Scientist: The surface our binder covers is a helical face of a Bacillota bacteriohemerythrin, rich in charged side chains, with a few aromatic and aliphatic ones among them. The binder is an antibody Fv.

The target sequence is: MIQWKESYRLGIEEIDEQHKKLFEIANRAYELLKNDFVTDKYDRIVDIIEELKDYAVYHFSFEEKYMASIKYRKLFSHKVIHDDFIAKINEVDLDNVDESQDEYLLGILDFVVQWIEQHILGTDRQYVS

The starting binder is: VH: EVQLQESGPSLVKPSQTLSLTCSVTGDSITSYYWSWIRKFPGNKLEYMGYIDSDGDTAYHPSLKSRISITRDTSKNQYYLQLNSVTTEDTATYYCARRRMYYWGQGTSVTVSS VL: DIVLTQSPATLSVTPGDSVSLSCRASQSVYDQLHWYQQKSHESPRLLIKYASTLMSGIPSRFSGSGSGTDFTLSINSVETEDFGMYFCQQNADLIATFGGGTKLEIK

Computed backbone of the complex, before any changes:
Amino acid sequence: MIQWKESYRLGIEEIDEQHKKLFEIANRAYELLKNDFVTDKYDRIVDIIEELKDYAVYHFSFEEKYMASIKYRKLFSHKVIHDDFIAKINEVDLDNVDESQDEYLLGILDFVVQWIEQHILGTDRQYVS
Amino acid sequence: EVQLQESGPSLVKPSQTLSLTCSVTGDSITSYYWSWIRKFPGNKLEYMGYIDSDGDTAYHPSLKSRISITRDTSKNQYYLQLNSVTTEDTATYYCARRRMYYWGQGTSVTVSS
Amino acid sequence: DIVLTQSPATLSVTPGDSVSLSCRASQSVYDQLHWYQQKSHESPRLLIKYASTLMSGIPSRFSGSGSGTDFTLSINSVETEDFGMYFCQQNADLIATFGGGTKLEIK
Repeated sequence: MIQWKESYRLGIEEIDEQHKKLFEIANRAYELLKNDFVTDKYDRIVDIIEELKDYAVYHFSFEEKYMASIKYRKLFSHKVIHDDFIAKINEVDLDNVDESQDEYLLGILDFVVQWIEQHILGTDRQYVS
Repeated sequence: EVQLQESGPSLVKPSQTLSLTCSVTGDSITSYYWSWIRKFPGNKLEYMGYIDSDGDTAYHPSLKSRISITRDTSKNQYYLQLNSVTTEDTATYYCARRRMYYWGQGTSVTVSS
Repeated sequence: DIVLTQSPATLSVTPGDSVSLSCRASQSVYDQLHWYQQKSHESPRLLIKYASTLMSGIPSRFSGSGSGTDFTLSINSVETEDFGMYFCQQNADLIATFGGGTKLEIK
């Protein structure tokens, strides 16, 4: 189970809620992947990963507009980090996933969750300091 | 196989509330996000909003004051309520899963005296 | 508020011609751009997701390209069943938006 932690809170309500939402979407995929009683779950997991990608794009755009509104000095280097993450997610091959690829899907979800966590605690925290 | 079917009145008078139902089979409405889209005369499409797997909603800003999307998980249905309609709300209304791979057949609604 | 501008509004062609339909976004949508076909009296049908991924069951004469703000739907050798409306749609924002459509019609 993937959990929002209070240590992730930046103090900007909509950004904190969007960060929570990213973890919630990822958790839905984890829970479905771990459920051995659901047949045909892999198409549904792929759909949730696409949802996560879509929400990340929305979130990064919102966050970049916020950083622009406060004239954050490192906005452009922060945006490069966002663009690099999206590029990495776009390289993920989801077209031929089946039941033999649980570890592959888990690896994608782990990468995304760890990236989001490290991004919040390291990079995002800089614009609220 | 996911199937969606719209139902509701085809004629609504100005200032009344438009109420539509989407019946979903082949999937649980608690598993995905579910949307309402409308097509105006002249072929303009508008994404009206969605209800997510937790029952939370998001709406097009121009509709926020008069739209409500709700669901009944025991019936596997979700609903559109659009208050204070005018003739400009005349459209074909579609329900769809949010990523819009699956659409209902659409229901034509005319707002007229 | 992401505006999608489709051009041309109408494209008149003879079956067998190859065509390109344009969709331009008012800001970058990365690859979050999808293409739909709608024939008379039918619901929209997803042709291409994420700019270039052809949906299962869609003929290979359809293809998509682009990223960022400029996107193209191409139909190689138009067939009579291809006539109808074509819409682009973005998911880079929480609330999706659609382009105004291109009508593909027989010359």

Colleague: Every structure and outcome here is computed; nothing is measured. Numbering runs sequentially along each chain, not by an antibody scheme. Residues marked VH or VL are the binder's, and all others are the target's.

Scientist: With serine in place of VL Asn91, in CDR-L3, is the complex more or less stable?

Colleague: More stable, by prediction. Asparagine only grazes Asp54, whereas serine hydrogen-bonds to it, perhaps because the short hydroxyl fits better. This candidate becomes the parent sequence, the best so far and the basis for further edits.

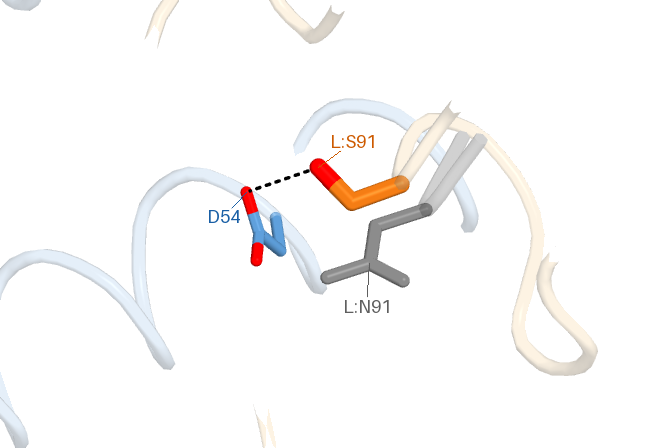
Serine in place of VL Asn91 beside Asp54, with the old side chain gray, the new one orange and target residues blue. These views use one predicted model apiece and draw its polar contacts as dashes; a bond that most other predictions lack is treated as absent in the text.

Scientist: Do aspartate in place of VH Arg99 and leucine in place of VL Tyr30 improve binding, or are they a liability?

Colleague: A large predicted liability, with no reliable pose. Arg99, in CDR-H3 of VH, forms salt bridges with Asp47 and Glu50, which aspartate would probably repel. VL Tyr30, in CDR-L1, rests on Val57 and Ile86 and hydrogen-bonds to Asp83, a bond leucine cannot make. Either edit could be responsible.

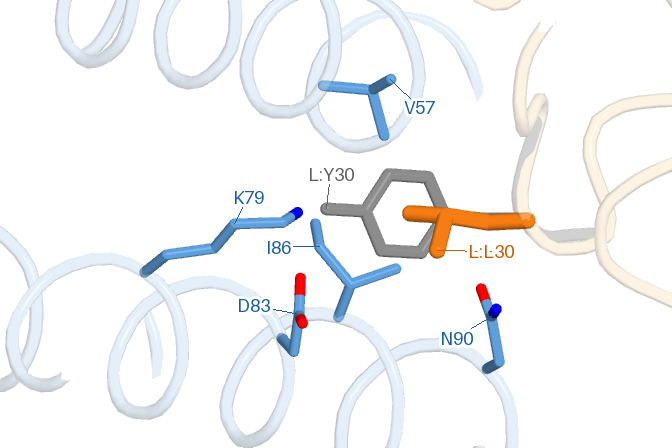
Leucine in place of VL Tyr30, overlaid on the earlier pose near Val57, Lys79, Asp83, Ile86 and Asn90.

Scientist: Would you expect glutamate in place of VL Gln32 to help engage the target?

Colleague: No, it should hinder engagement badly, and the binder's placement becomes uncertain. This CDR-L1 glutamine lies against Lys53 and Val57 and hydrogen-bonds to Asp54. Glutamate likely swaps that bond for repulsion.

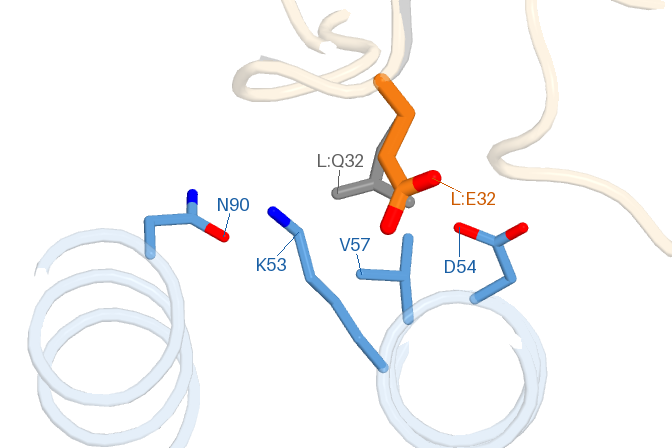
Glutamate in place of VL Gln32, overlaid on the earlier pose near Lys53, Asp54, Val57 and Asn90.

Scientist: Should a candidate with asparagine in place of VH Tyr33 and tryptophan in place of VL Ala92 bind worse than the parent sequence?

Colleague: Yes, far worse in the prediction, without a convincing pose. VH Tyr33, in CDR-H1, hydrogen-bonds to Lys21 and Glu51, while VL Ala92, in CDR-L3, just brushes Val57 and Tyr58. Tryptophan may crowd that spot, but the edits cannot be separated.

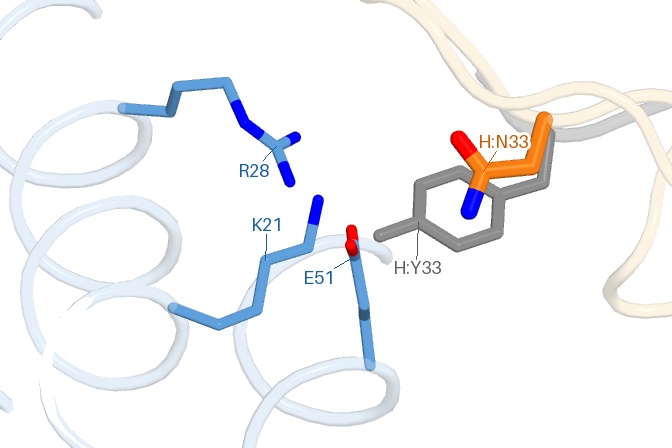
Asparagine in place of VH Tyr33, overlaid on the earlier pose near Lys21, Arg28 and Glu51.

Scientist: What happens to binding with glutamate in place of VL Leu94?

Colleague: Predicted binding drops sharply. This CDR-L3 leucine nestles against Tyr55 and Tyr58, and glutamate keeps only Tyr58. New salt bridges from VH to Arg44 and Asp47 do not compensate, suggesting that these rings need a nonpolar partner.

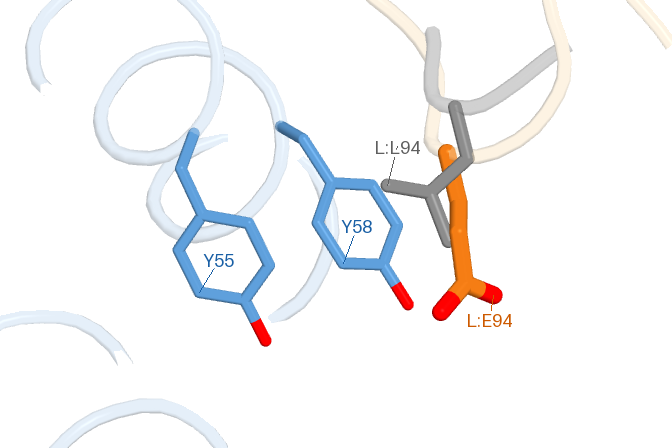
Glutamate in place of VL Leu94, beside Tyr55 and Tyr58.

Scientist: Would phenylalanine in place of VL Ala92 make the complex more or less stable?

Colleague: Much less stable, as modelled. The ring gains contact with Val57 and Ser61, but VL Tyr30 loses Val57 and Ile86, and VH Ser31 loses its hydrogen bond to Arg44. Despite new salt bridges from VH, bulk here seems to unseat the binder, as tryptophan may have.

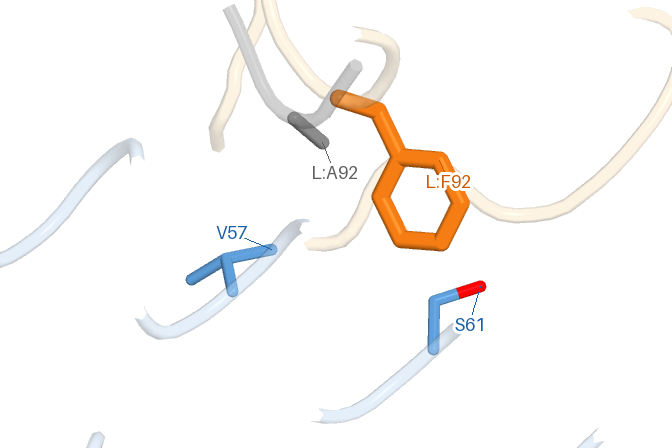
Phenylalanine in place of VL Ala92, beside Val57 and Ser61.

Scientist: Is histidine in place of both VH Arg99 and VL Lys49 an improvement or a liability?

Colleague: A severe predicted liability, leaving no dependable pose. The arginine pairs with Asp47 and Glu50, and the lysine, a framework residue, with Glu50. Shorter, mostly uncharged histidines probably cannot sustain those salt bridges, though each edit's share is unknown.

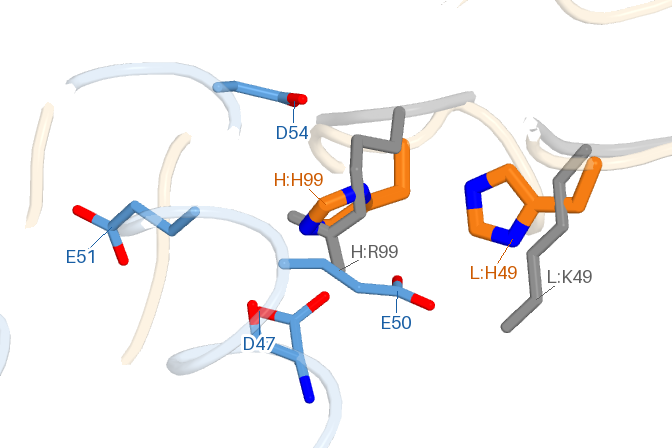
Histidines in place of VH Arg99 and VL Lys49, overlaid on the earlier pose near Asp47, Glu50, Glu51 and Asp54.

Scientist: Would asparagine in place of VH Asp52, with aspartate in place of VH Tyr101, help engagement?

Colleague: No, they should hinder it. In CDR-H2, the salt bridge to Lys21 fades to a faint contact. In CDR-H3, tyrosine's hydrogen bond to Glu50 goes, and aspartate finds no lasting partner. Both losses could contribute.

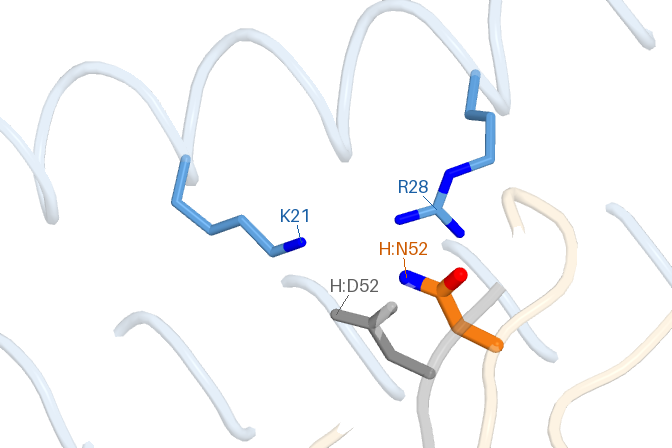
Asparagine in place of VH Asp52, near Lys21 and Arg28.

Scientist: Should histidine in place of VH Tyr101, with tyrosine in place of VL Asp93, bind worse?

Colleague: Yes, the prediction is far worse, and no trustworthy pose emerges. Histidine may not reach Glu50 as the tyrosine does. The CDR-L3 aspartate hardly meets Tyr58, and a ring there might crowd it. The contacts do not settle which matters.

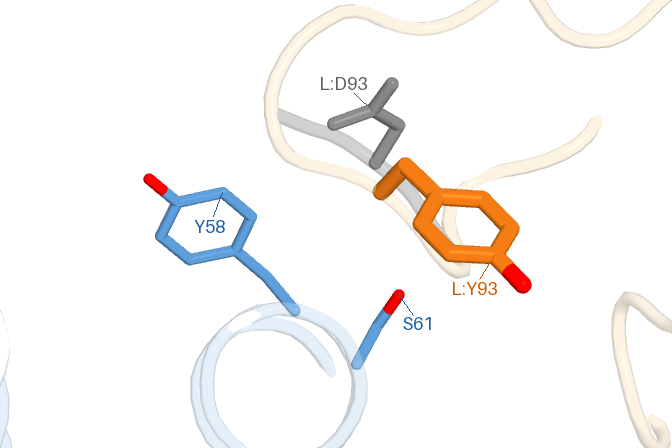
Tyrosine in place of VL Asp93, overlaid on the earlier pose near Tyr58 and Ser61.

Scientist: What happens with glutamate in place of VH Asp52?

Colleague: Predicted binding stays put. The salt bridge to Lys21 survives, so either acid seems to serve, although VH Ser31 loses its bond to Arg44. The parent sequence still carries only the serine edit.

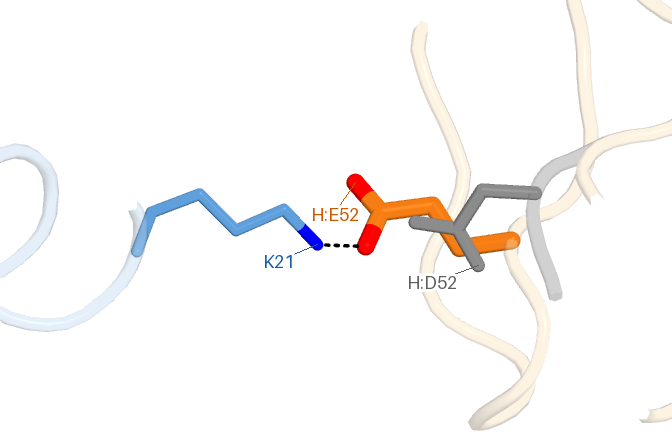
Glutamate in place of VH Asp52, beside Lys21.

Scientist: Is the complex more or less stable with histidine in place of VH Asp54?

Colleague: About equally stable, by prediction. Histidine removes a like charge from CDR-H2 near Glu24, but VH Ser31 and VH Tyr32 lose contacts around Arg44 and Asp47. The effects may cancel, and the edit is not kept.

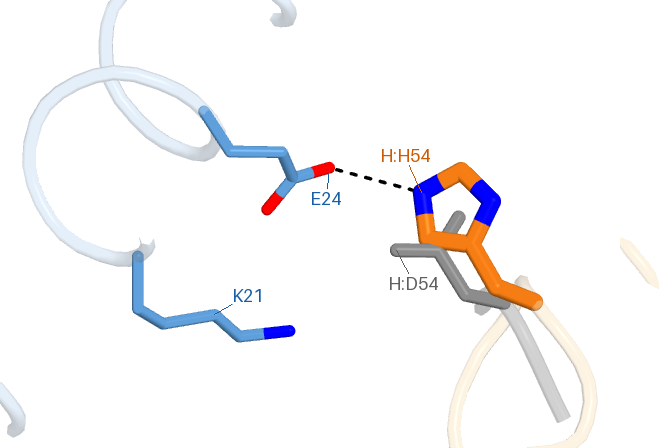
Histidine in place of VH Asp54, near Lys21 and Glu24.

Scientist: Does histidine in place of VH Tyr32 improve binding, or is it a liability?

Colleague: Neither; it is predicted neutral, and is not adopted. This CDR-H1 tyrosine leans on Arg44 and Asp47, while histidine only skims Asp47, and the VH Ser31 bond goes again. These contacts appear to contribute little.

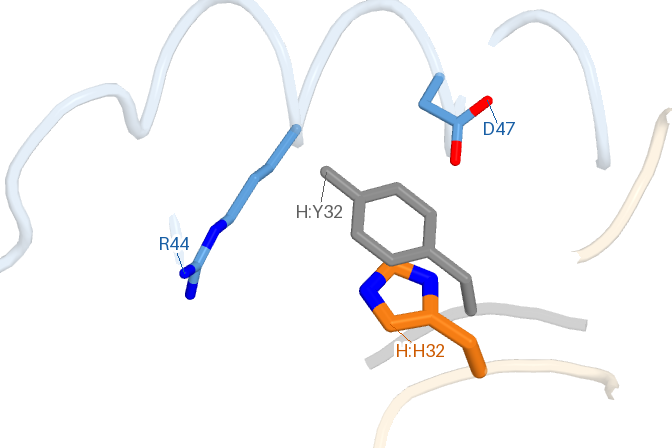
Histidine in place of VH Tyr32, near Arg44 and Asp47.

Scientist: Would you expect aspartate in place of VL Ser91 to help?

Colleague: No, it should hinder engagement greatly, and the pose becomes unreliable. Serine can donate a hydrogen bond to Asp54, whereas aspartate presumably repels it, much like glutamate at VL position 32.

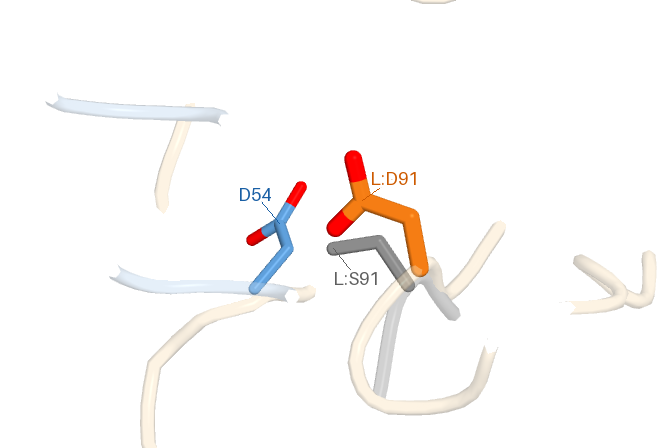
Aspartate in place of VL Ser91, overlaid on the earlier pose beside Asp54.

Scientist: Should aspartate in place of VH Ser31, with serine in place of VH Tyr33, bind worse?

Colleague: No, it should bind better. In CDR-H1, the hydrogen bond to Arg44 becomes a salt bridge, while the new serine gives up tyrosine's bonds to Lys21 and Glu51. Nearby, VH Ser53 now hydrogen-bonds to Arg28, and VH Asp54 pairs with Lys21 and Arg28. Both edits enter the parent sequence.

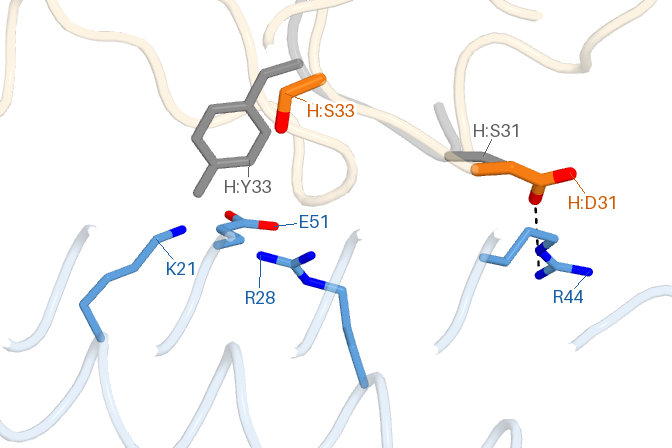
Aspartate in place of VH Ser31 and serine in place of VH Tyr33, with Lys21, Arg28, Arg44 and Glu51.

Scientist: What happens with serine back in place of VH Asp31?

Colleague: Binding likely stays put, with a hydrogen bond to Arg44 replacing the salt bridge. That points to VH Ser33 as the source of the gain, perhaps by letting CDR-H2 approach Lys21 and Arg28. Asparagine there came with the bulky VL Trp92, which may have masked any benefit. The parent sequence keeps VH Asp31.

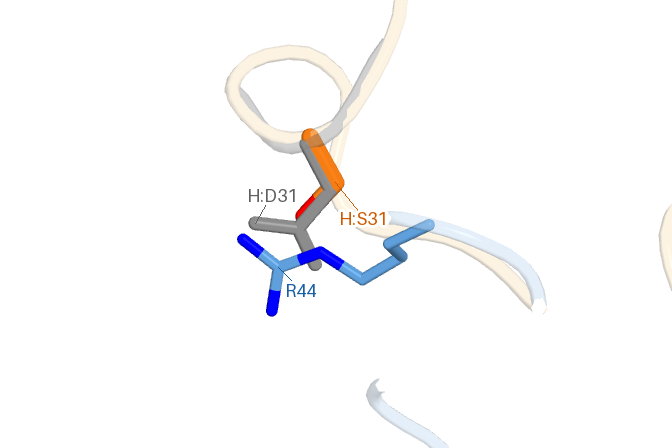
Serine in place of VH Asp31, beside Arg44.

Scientist: Would histidine in place of VL Gln32 make the complex more or less stable?

Colleague: More stable, as computed. Histidine keeps glutamine's contacts, lies against Asp54 and adds a hydrogen bond to Asn90. VL Tyr30 also bonds to Lys79, though VL Asp31 and VL Tyr50 let go of Lys53. The ring seems to offer extra bonding without glutamate's negative charge. This becomes the parent sequence.

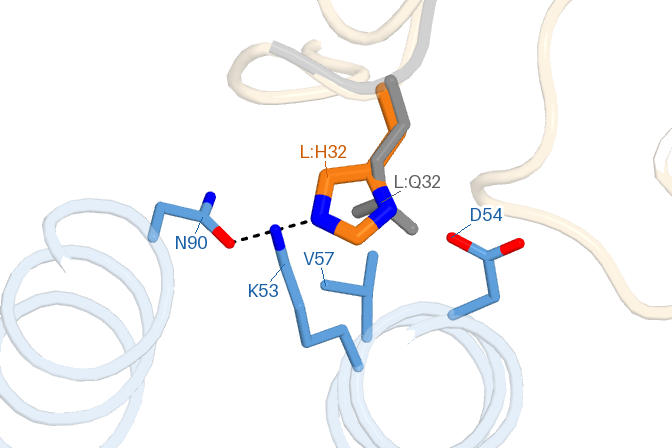
Histidine in place of VL Gln32, among Lys53, Asp54, Val57 and Asn90.

Scientist: Is methionine in place of VL Gln27 an improvement or a liability?

Colleague: Neither, in the prediction. This CDR-L1 glutamine scarcely reaches Ser61, and methionine makes no consistent contact, so the position looks peripheral. Glutamine stays.

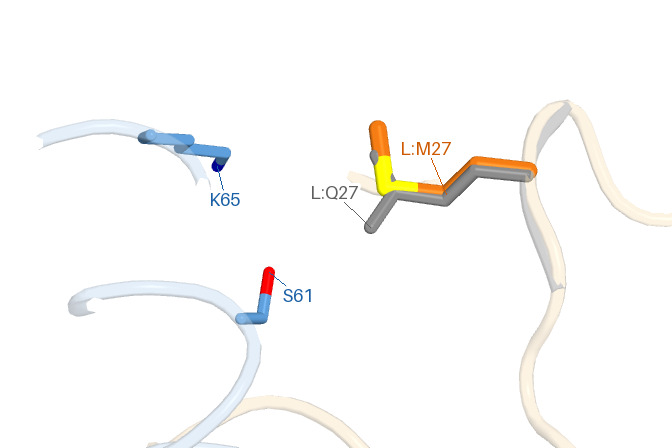
Methionine in place of VL Gln27, near Ser61 and Lys65.

Scientist: Which design is best overall?

Colleague: The one carrying VH Asp31, VH Ser33, VL His32 and VL Ser91. It is predicted to bind far better than the start, with a confidently modelled interface.

Its sequence is: VH: EVQLQESGPSLVKPSQTLSLTCSVTGDSITDYSWSWIRKFPGNKLEYMGYIDSDGDTAYHPSLKSRISITRDTSKNQYYLQLNSVTTEDTATYYCARRRMYYWGQGTSVTVSS VL: DIVLTQSPATLSVTPGDSVSLSCRASQSVYDHLHWYQQKSHESPRLLIKYASTLMSGIPSRFSGSGSGTDFTLSINSVETEDFGMYFCQQSADLIATFGGGTKLEIK

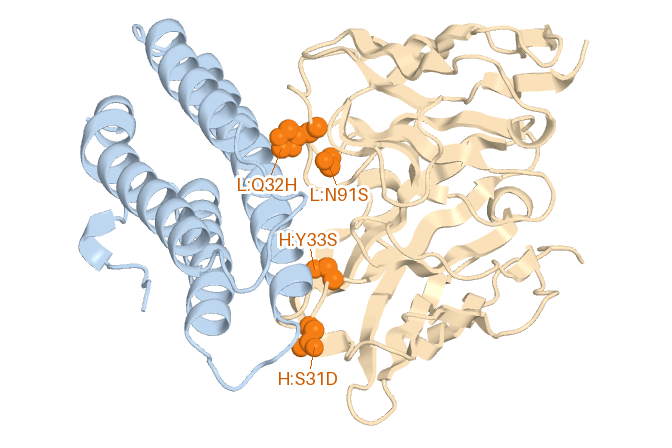
The final complex, with the target pale blue, the binder pale orange and side chains that differ from the start as orange spheres.

Scientist: So what does this target want from a binder?

Colleague: The predictions favor hydrogen-bond donors around the target's Asp54: VL Ser91 and VL His32, alongside VL Tyr50. They favor nonpolar VL Leu94 against Tyr55 and Tyr58, and a small residue at VL position 92. A small serine suits VH position 33, with CDR-H2 acids facing Lys21 and Arg28.

They also favor keeping positive VH Arg99 and VL Lys49 by the acidic Asp47, Glu50 and Glu51, and aromatic VL Tyr30 over Val57 and Ile86, though that evidence comes from paired edits. VH positions 31 and 32 and VL position 27 look tolerant. Avoid acids at VL positions 32, 91 and 94, and bulky rings at VL position 92.